# Tuning a minibinder against a mimivirus SIS domain

The target is the SIS domain of the probable glutamine--fructose-6-phosphate aminotransferase [isomerizing] from Acanthamoeba polyphaga mimivirus.

Target sequence: FFPEFNTINFTLVEHIVLLGCGTSYHAAQIGRRYIREFRPNITVDVIDGADFEETDIPKSRNTLLILLSQSGETKDLYRALVIGKQHSLKTIGIINVENSLIAREVDTVLYLRAGRENAVASTKSFTNQVLMLFMLALKINLSLDN

Starting binder: QRRRRRRLFMLLQSGEFPEQLDIMARSIFREVIRDSGGPSIRSMSPEERERFMEELFERLLEEFERLLEEAEREARR

Computed backbone of the complex, before any changes:
């Protein structure tokens, strides 16, 4: 299973900022429910990438930044990534396109395994984002087994 | 802008499709736990958990893709 998950230490994470634009924002809202259910002590903010500001980063909580971008070229999400890195946040990208701008610069990339789109691209990316967020939430839960 | 994004979501994902994904994910999760012979994943060794996560992911991927294909056929009519 995704060896990229093994590079992430979730035991110290207290807060998640989960960013997406458009349909990815709505996938993020579903993912928030999974994360909250599997680890109720982690708070999660779902923010549209266009609305993300530096003040959305808590000053005193260990915060993980998660970016959902099928293309990995979403300008608003790249801006948010730069801000997150300036604050030394650990960053995860959930992305379909390899070697994209965001994929090259996050700490960990989880690829959607969607392949090339032959159907409505936003719908297939949406379902794979929901799947990946469910698996991520479960992995976060398993990290609580001290 | 948030209202416009909600309208786009409703146009793309109208009806019960996101809820169907959720119900299916939870159902498959329970099935894989039962088929693994254990009452919970917390009792598994690290190696057993990795195999469990792999099996779960493959099962979810197959069923999500099947559900998406059915939804696309129904939308085309």
């Amino acid at each position: 299973f995704f060896p990229e998950f093994n590079t992430i230490n979730f035991t110290l994470v207290e807060h998640i900022v989960l960013l997406g634009c458009g349909t990815s924002y709505h996938a993020a809202q579903i993912g928030r429910r999974y994360i909250r259910e599997f680890r109720p002590n982690i708070t999660v903010d779902v923010i549209d990438g266009a609305d993300f500001e530096e003040t959305d980063i808590p000053k005193s909580r260990n915060t993980l930044l998660i970016l959902l971008s099928q293309s990995g070229e979403t300008k608003d999400l790249y801006r948010a990534l730069v801000i997150g890195k300036q604050h030394s946040l650990k960053t995860i990208g959930i992305i379909n396109v390899e070697n994209s701008l965001i994929a090259r610069e996050v700490d960990t990339v989880l690829y959607l395994r969607a392949g090339r789109e032959n159907a409505v691209a936003s719908t297939k990316s949406f379902t794979n984002q929901v799947l990946m967020l469910f698996m991520l939430a479960l992995k976060i839960n398993l990290s609580l087994d001290n | 802008q948030r209202r416009r994004r909600r309208r786009l979501f409703m146009l793309l994902q109208s009806g019960e499709f996101p809820e169907q994904l959720d119900i299916m994910a939870r159902s498959i999760f329970r099935e894989v736990i039962r088929d693994s012979g254990g009452p919970s994943i917390r009792s598994m060794s690290p190696e057993e958990r990795e195999r469990f996560m792999e099996e779960l992911f493959e099962r979810l991927l197959e069923e999500f893709e099947r559900l998406l294909e059915e939804a696309e056929r129904e939308a085309r009519r």

All structures and binding changes described here are computational predictions, not experimental observations.

## Step 1: Positions 28 and 57

Incorporating I to T at position 28 and F to Y at position 57 is predicted to boost affinity. Binder position 28 makes no lasting target contact with either residue. In the third helix, Y57 keeps the old ring's contacts with target F1, R113, L131 and M135, and trades F2 for M132. The binder's first helix also picks up target T23, H26 and T123. Tyrosine plausibly suits a greasy patch with a polar edge, but neither mutation is tested alone. Both enter the running best.

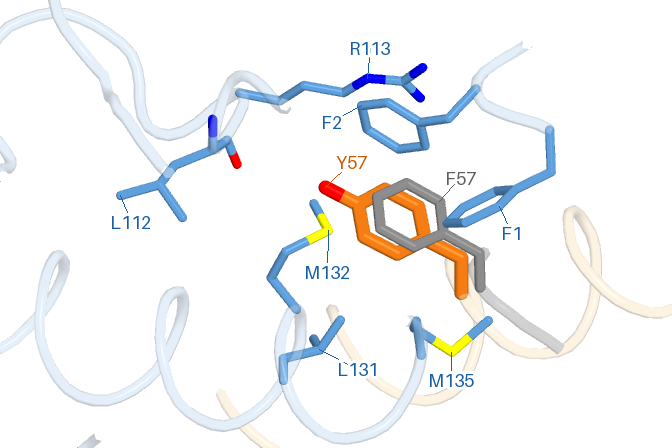
F to Y at position 57 near target F1, R113, L131, M132 and M135, with the old side chain gray, the new one orange and target residues blue. Throughout, dashed lines are the polar contacts of just the one model drawn; the description keeps to bonds found in a majority of the models.

## Step 2: Position 42

The predicted effect on affinity of R to F at position 42 is detrimental. Binder R42 sits in a loop and forms a salt bridge with target D145. Phenylalanine cannot pair with that charge and leans on target L142 instead. The hydrophobic contact apparently fails to repay the lost bridge, so R42 stays.

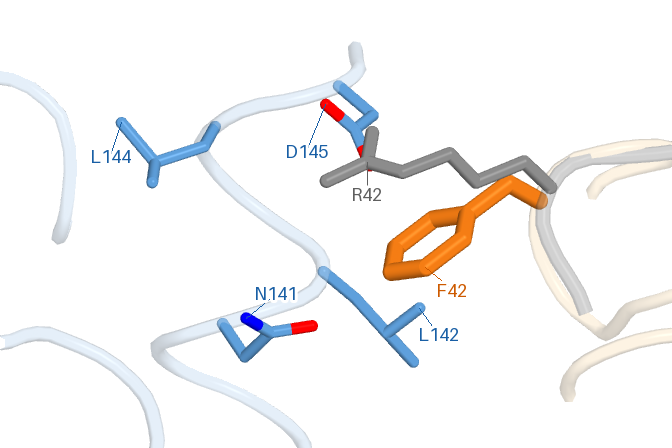
R to F at position 42, with target N141, L142, L144 and D145.

## Step 3: Positions 26 and 56

Computationally, the binder carrying R to Q at position 26 and L to F at position 56 binds very unfavorably compared with the running best. Neutral glutamine gives up the salt bridge to target E37. The binder also docks differently: where its L56 touched target M135, F56 meets T123. Lost charge, added bulk or both could have upset the pose, and neither mutation is kept.

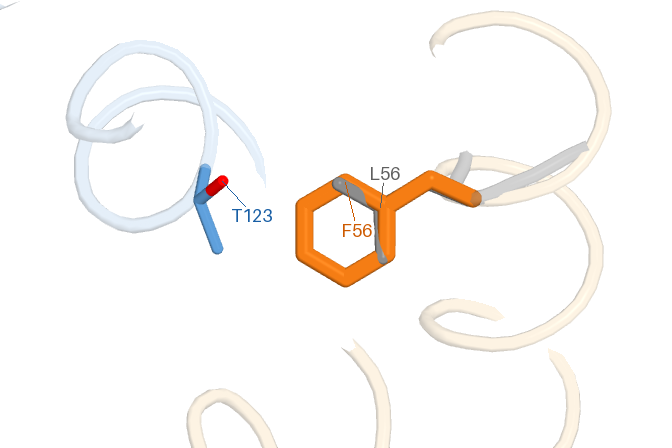
L to F at position 56 beside target T123, with the old binder overlaid on the new pose.

## Step 4: Positions 21 and 36

The binder bearing L to M at position 21 and S to M at position 36 outperforms the running best in predicted affinity. In the binder's second helix, L21 touched only target V130, whereas M21 also reaches F126 and T127. A longer, flexible side chain may fit this surface more easily. Position 36 stays clear of the target, though an indirect contribution cannot be excluded. Both mutations carry forward.

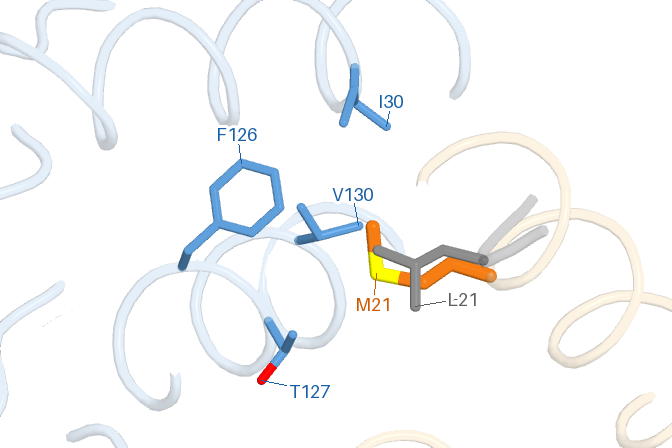
L to M at position 21, with target I30, F126, T127 and V130.

## Step 5: Positions 50 and 68

Incorporating E to M at position 50 and L to M at position 68 is expected to reduce affinity sharply. Binder E50 hydrogen-bonds to the backbone of target F1 and forms a salt bridge with K139, and methionine can do neither. Binder M68 keeps target T123 but swaps K124 for T127, while binder D22 loses its hydrogen bond to target Y34. Removing the glutamate looks like the larger cost, though the pairing prevents a firm assignment. Both mutations are dropped.

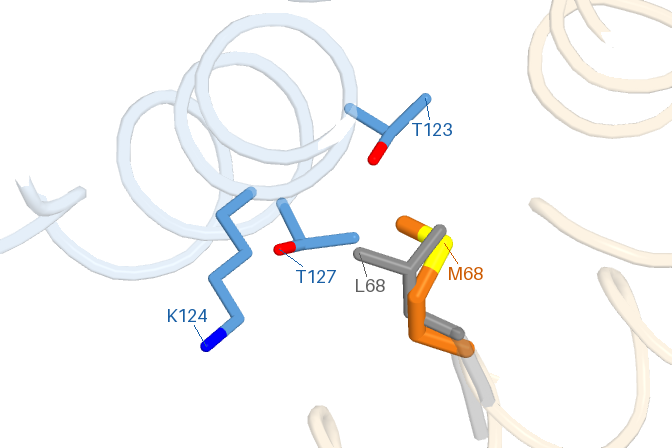
L to M at position 68, with target T123, K124 and T127.

## Step 6: Positions 17 and 68

No real effect on affinity is expected from F to I at position 17 with L to S at position 68. Binder F17 rested against target F126 and T127, which isoleucine no longer holds. Serine at 68 retains target T123 but lets go of K124. Since both side chains shrink without a net penalty, these contacts may contribute little. The running best is unchanged.

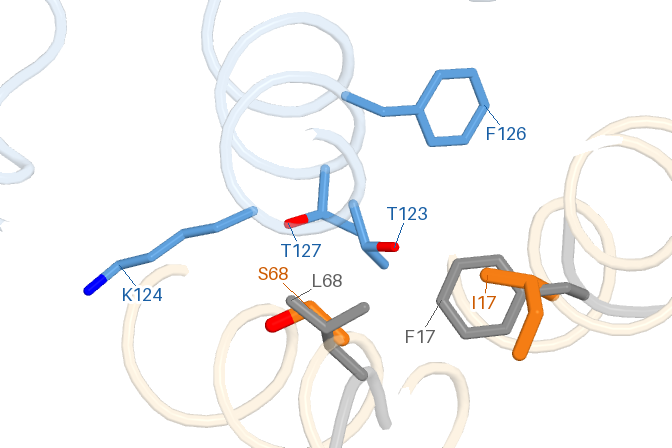
L to S at position 68 and F to I at position 17, with target T123, K124, F126 and T127.

## Step 7: Positions 12 and 13

Computationally, the binder carrying L to M at position 12 and Q to L at position 13 binds comparably to the running best. Both sit in the binder's first helix and keep their partners: target T123 and F126 for position 12, and target H26 for position 13. With nothing new engaged, a tie makes sense, and the pair is not adopted.

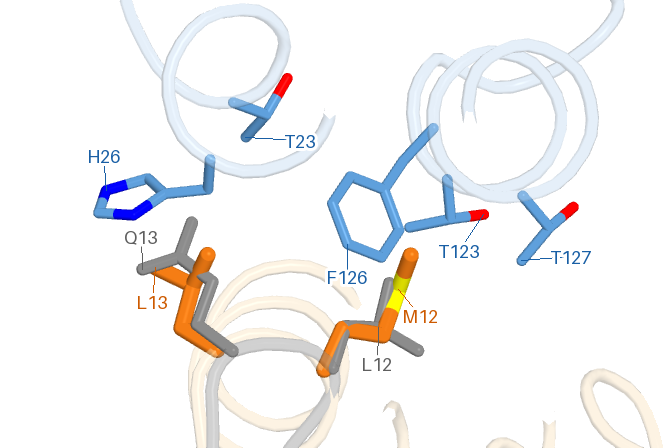
L to M at position 12 and Q to L at position 13, with target T23, H26, T123, F126 and T127.

## Step 8: Position 18

The binder bearing P to I at position 18 is predicted to outperform the running best. Both residues lie against target I30, and binder F17 and M21 actually shed contacts around target F126, so the contacts alone do not explain the gain. Isoleucine may offer I30 a better hydrophobic surface, or replacing proline may let the second helix settle differently. I18 joins the running best.

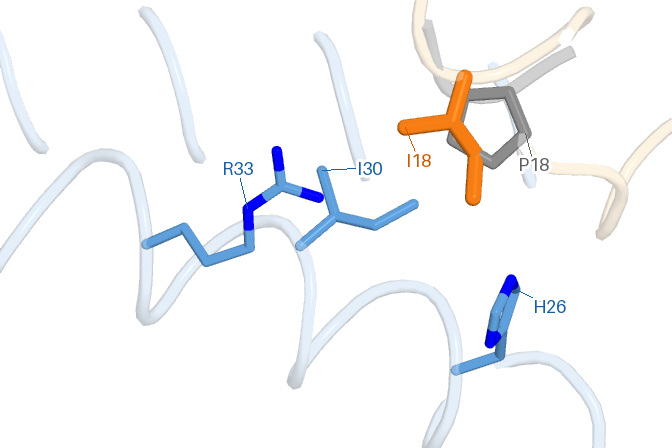
P to I at position 18, with target H26, I30 and R33.

## Step 9: Position 57

Incorporating Y to I at position 57 is predicted to reduce affinity greatly. Binder Y57 now spans target F1, F2, R113, L131, M132 and M135. Isoleucine holds only F1, L131 and M135, and the salt bridge from binder E50 to target K139 also disappears. Hydrophobicity alone seems insufficient here, with the pocket needing the reach and flat face of a ring. Y57 stays.

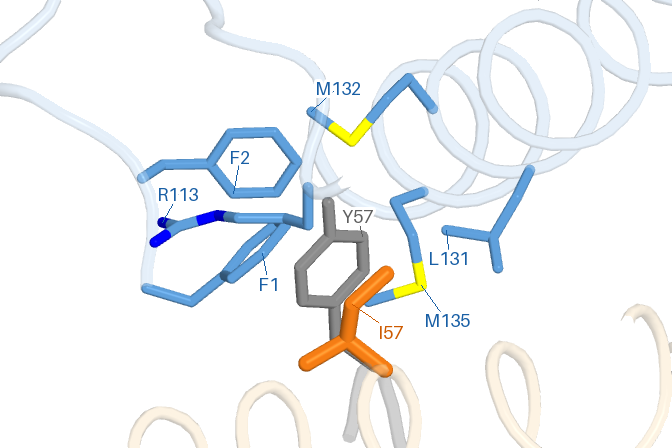
Y to I at position 57, with target F1, F2, R113, L131, M132 and M135.

## Step 10: Positions 13 and 25

The expected effect on affinity of Q to L at position 13 with A to L at position 25 is negligible. Binder L13 adds target F126 to its H26 contact, and binder L25 adds target Y34 to F134. Meanwhile, binder E54 loses target F1 and binder Y57 loses M132. The gains and losses may simply cancel, and neither leucine is retained.

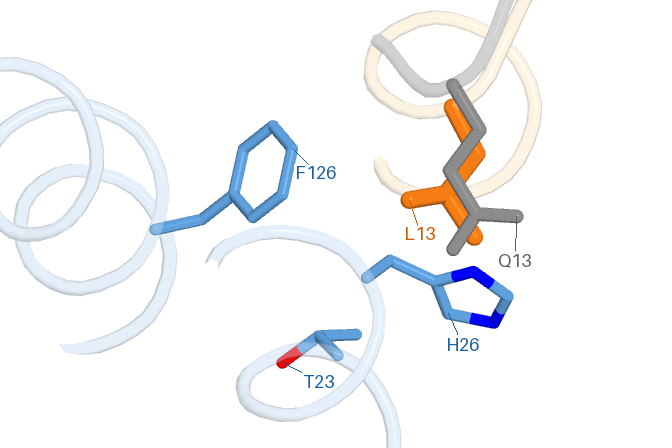
Q to L at position 13, with target T23, H26 and F126.

## Step 11: Position 60

Computationally, the binder carrying L to V at position 60 binds about as well as the running best. The shorter side chain in the third helix still touches target L131 but no longer reaches F134. That contact appears dispensable, at least while the position remains hydrophobic. With no advantage to valine, L60 stays.

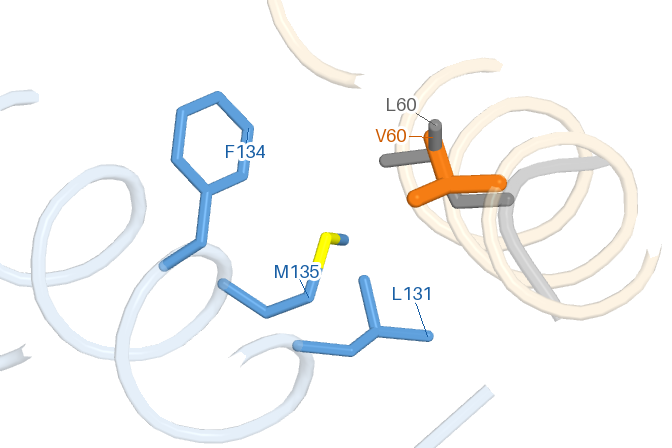
L to V at position 60, with target L131, F134 and M135.

## Step 12: Positions 21 and 57

The binder bearing M to F at position 21 and Y to E at position 57 underperforms the running best by a wide predicted margin. Binder F21 extends beyond target V130 to Y34 and L131, but E57 keeps only target F1 from the tyrosine's pocket. A carboxylate suits these mostly nonpolar neighbors poorly and forms no bridge to target R113. Given step 9, losing the ring is the likely main cause, leaving the value of F21 unresolved. Both mutations are discarded.

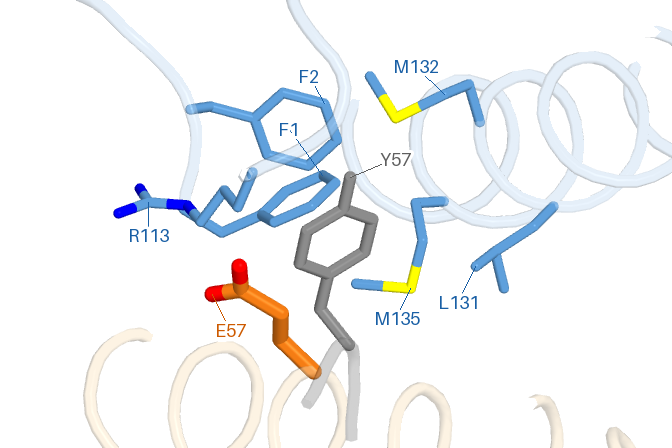
Y to E at position 57, with target F1, F2, R113, L131, M132 and M135.

## Step 13: Positions 12 and 22

Incorporating L to Q at position 12 and D to E at position 22 is predicted to reduce affinity. Binder Q12 forms hydrogen bonds to target T127 and the backbone of T123. Binder E22 preserves the hydrogen bond to target Y34 and adds a salt bridge with R33. However, binder L8 and F9 pull away from target T123. The new polar bonds may not cover that loss and the cost of shedding water. Neither mutation goes forward.

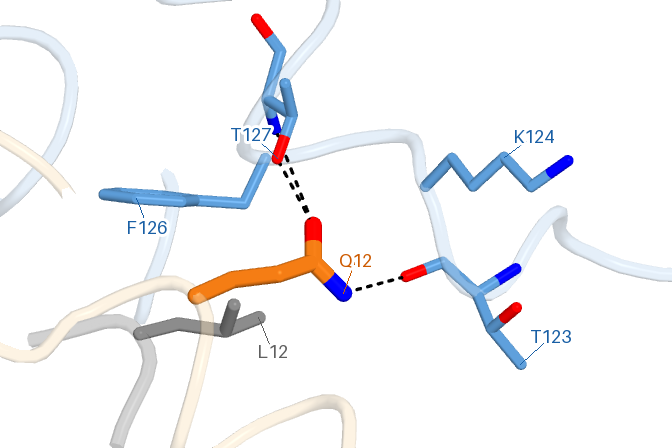
L to Q at position 12, with target T123, K124, F126 and T127.

## Step 14: Positions 12 and 13

No effect on affinity is expected from L to M at position 12 with Q to L at position 13, this time with I18 present. Binder M12 keeps target T123 and F126, binder L13 adds F126 to H26, and binder M21 regains F126 and T127. Extra contact around target F126 again seems to buy little, so the running best stands.

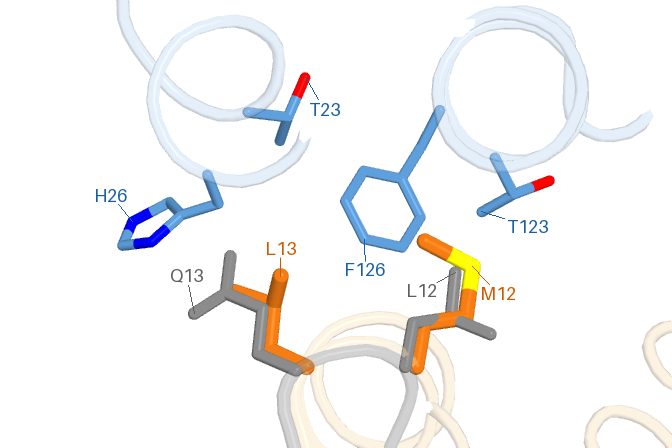
L to M at position 12 and Q to L at position 13, with target T23, H26, T123 and F126.

## Step 15: Positions 61 and 68

Computationally, the binder carrying L to Y at position 61 and L to M at position 68 binds unfavorably compared with the running best. Binder Y61 keeps target R113 and L131, reaches N128 and hydrogen-bonds to the R113 backbone. Yet binder Y57, one turn away, loses target M132, perhaps through crowding. Binder M68 again trades target K124 for T127 and, as in step 5, could share the blame. Both leucines stay.

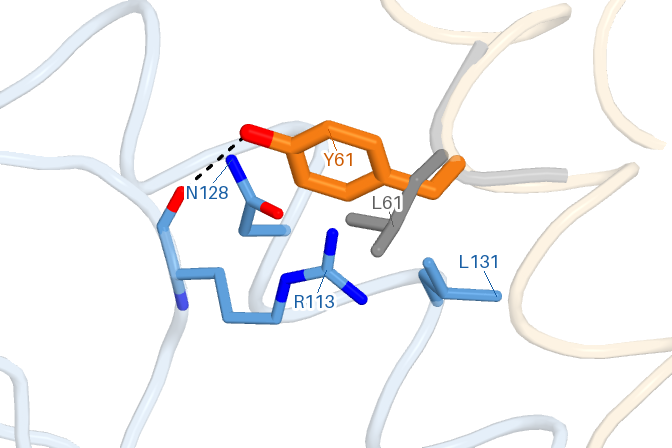
L to Y at position 61, with target R113, N128 and L131.

## Step 16: Position 26

The binder bearing R to K at position 26 performs like the running best in the prediction. Lysine preserves the salt bridge with target E37, although binder D22 now sits near that same negative charge. Either positive side chain appears adequate, which fits with step 3 without proving that charge loss caused that drop. R26 is retained.

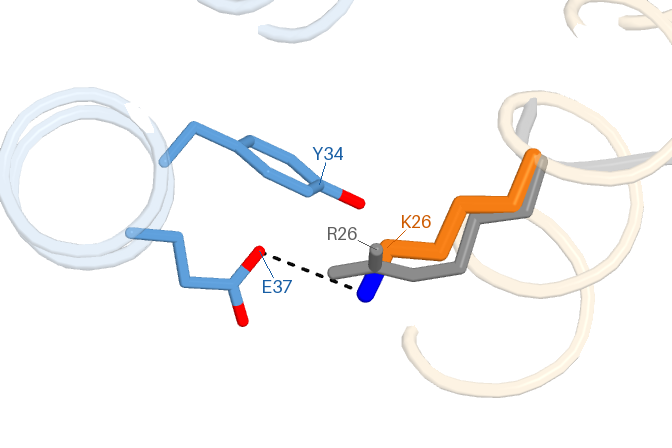
R to K at position 26, with target Y34 and E37.

## Step 17: Position 53

Incorporating M to I at position 53 is expected to reduce affinity. From the third helix, binder M53 stretches across target F1, M135, L138 and K139. Isoleucine touches only F1 and F2, and the bridge between binder E50 and target K139 is lost. A shorter, branched side chain probably cannot follow this groove, so M53 stays.

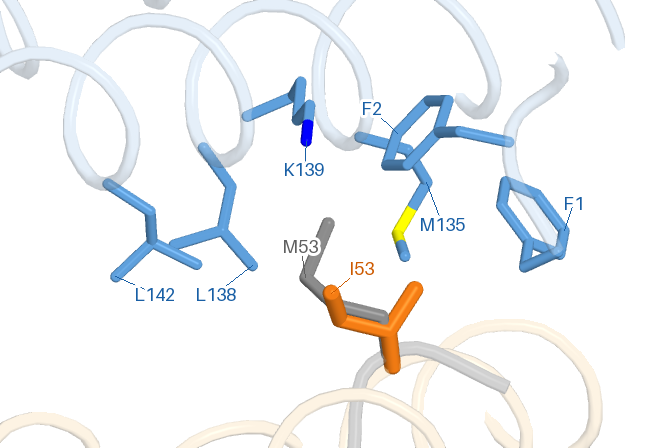
M to I at position 53, with target F1, F2, M135, L138, K139 and L142.

## What this target wants from a binder

The best design overall comes from step 8 and carries I18, M21, T28, M36 and Y57. Its predicted binding is far better than that of the starting binder, and its interface is modelled with confidence.

Final binder: QRRRRRRLFMLLQSGEFIEQMDIMARSTFREVIRDMGGPSIRSMSPEERERFMEELYERLLEEFERLLEEAEREARR

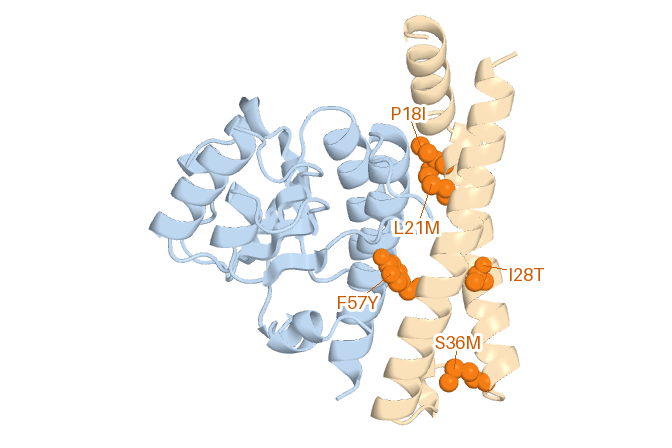
The final complex, with the target pale blue, the binder pale orange and side chains that differ from the start as orange spheres.

The predictions favor a hydrophobic center built on the binder's third helix. Position 57 wants an aromatic ring against target F1, F2, R113, L131, M132 and M135, and position 53 prefers long, unbranched methionine reaching toward L138. On the second helix, isoleucine at 18 is favored beside target I30. Methionine at 21 beside target V130 also belongs to an improved design, though it is never tested alone.

Around that center, the predictions favor complementary charges: binder R42 for target D145 and, on less direct evidence, binder E50 for target K139 and arginine or lysine at 26 for target E37. Binder positions 13, 17, 25 and 60 look more forgiving.

Avoid replacing the ring at 57 with an aliphatic or acidic residue, putting isoleucine at 53, or trading salt bridges for hydrophobic side chains. Be wary of extra bulk at 56 and 61 and of methionine at 68, all seen only in disfavored pairs. Added contacts are no guarantee either, since several designs gain hydrogen bonds or hydrophobic neighbors without any improvement in predicted affinity.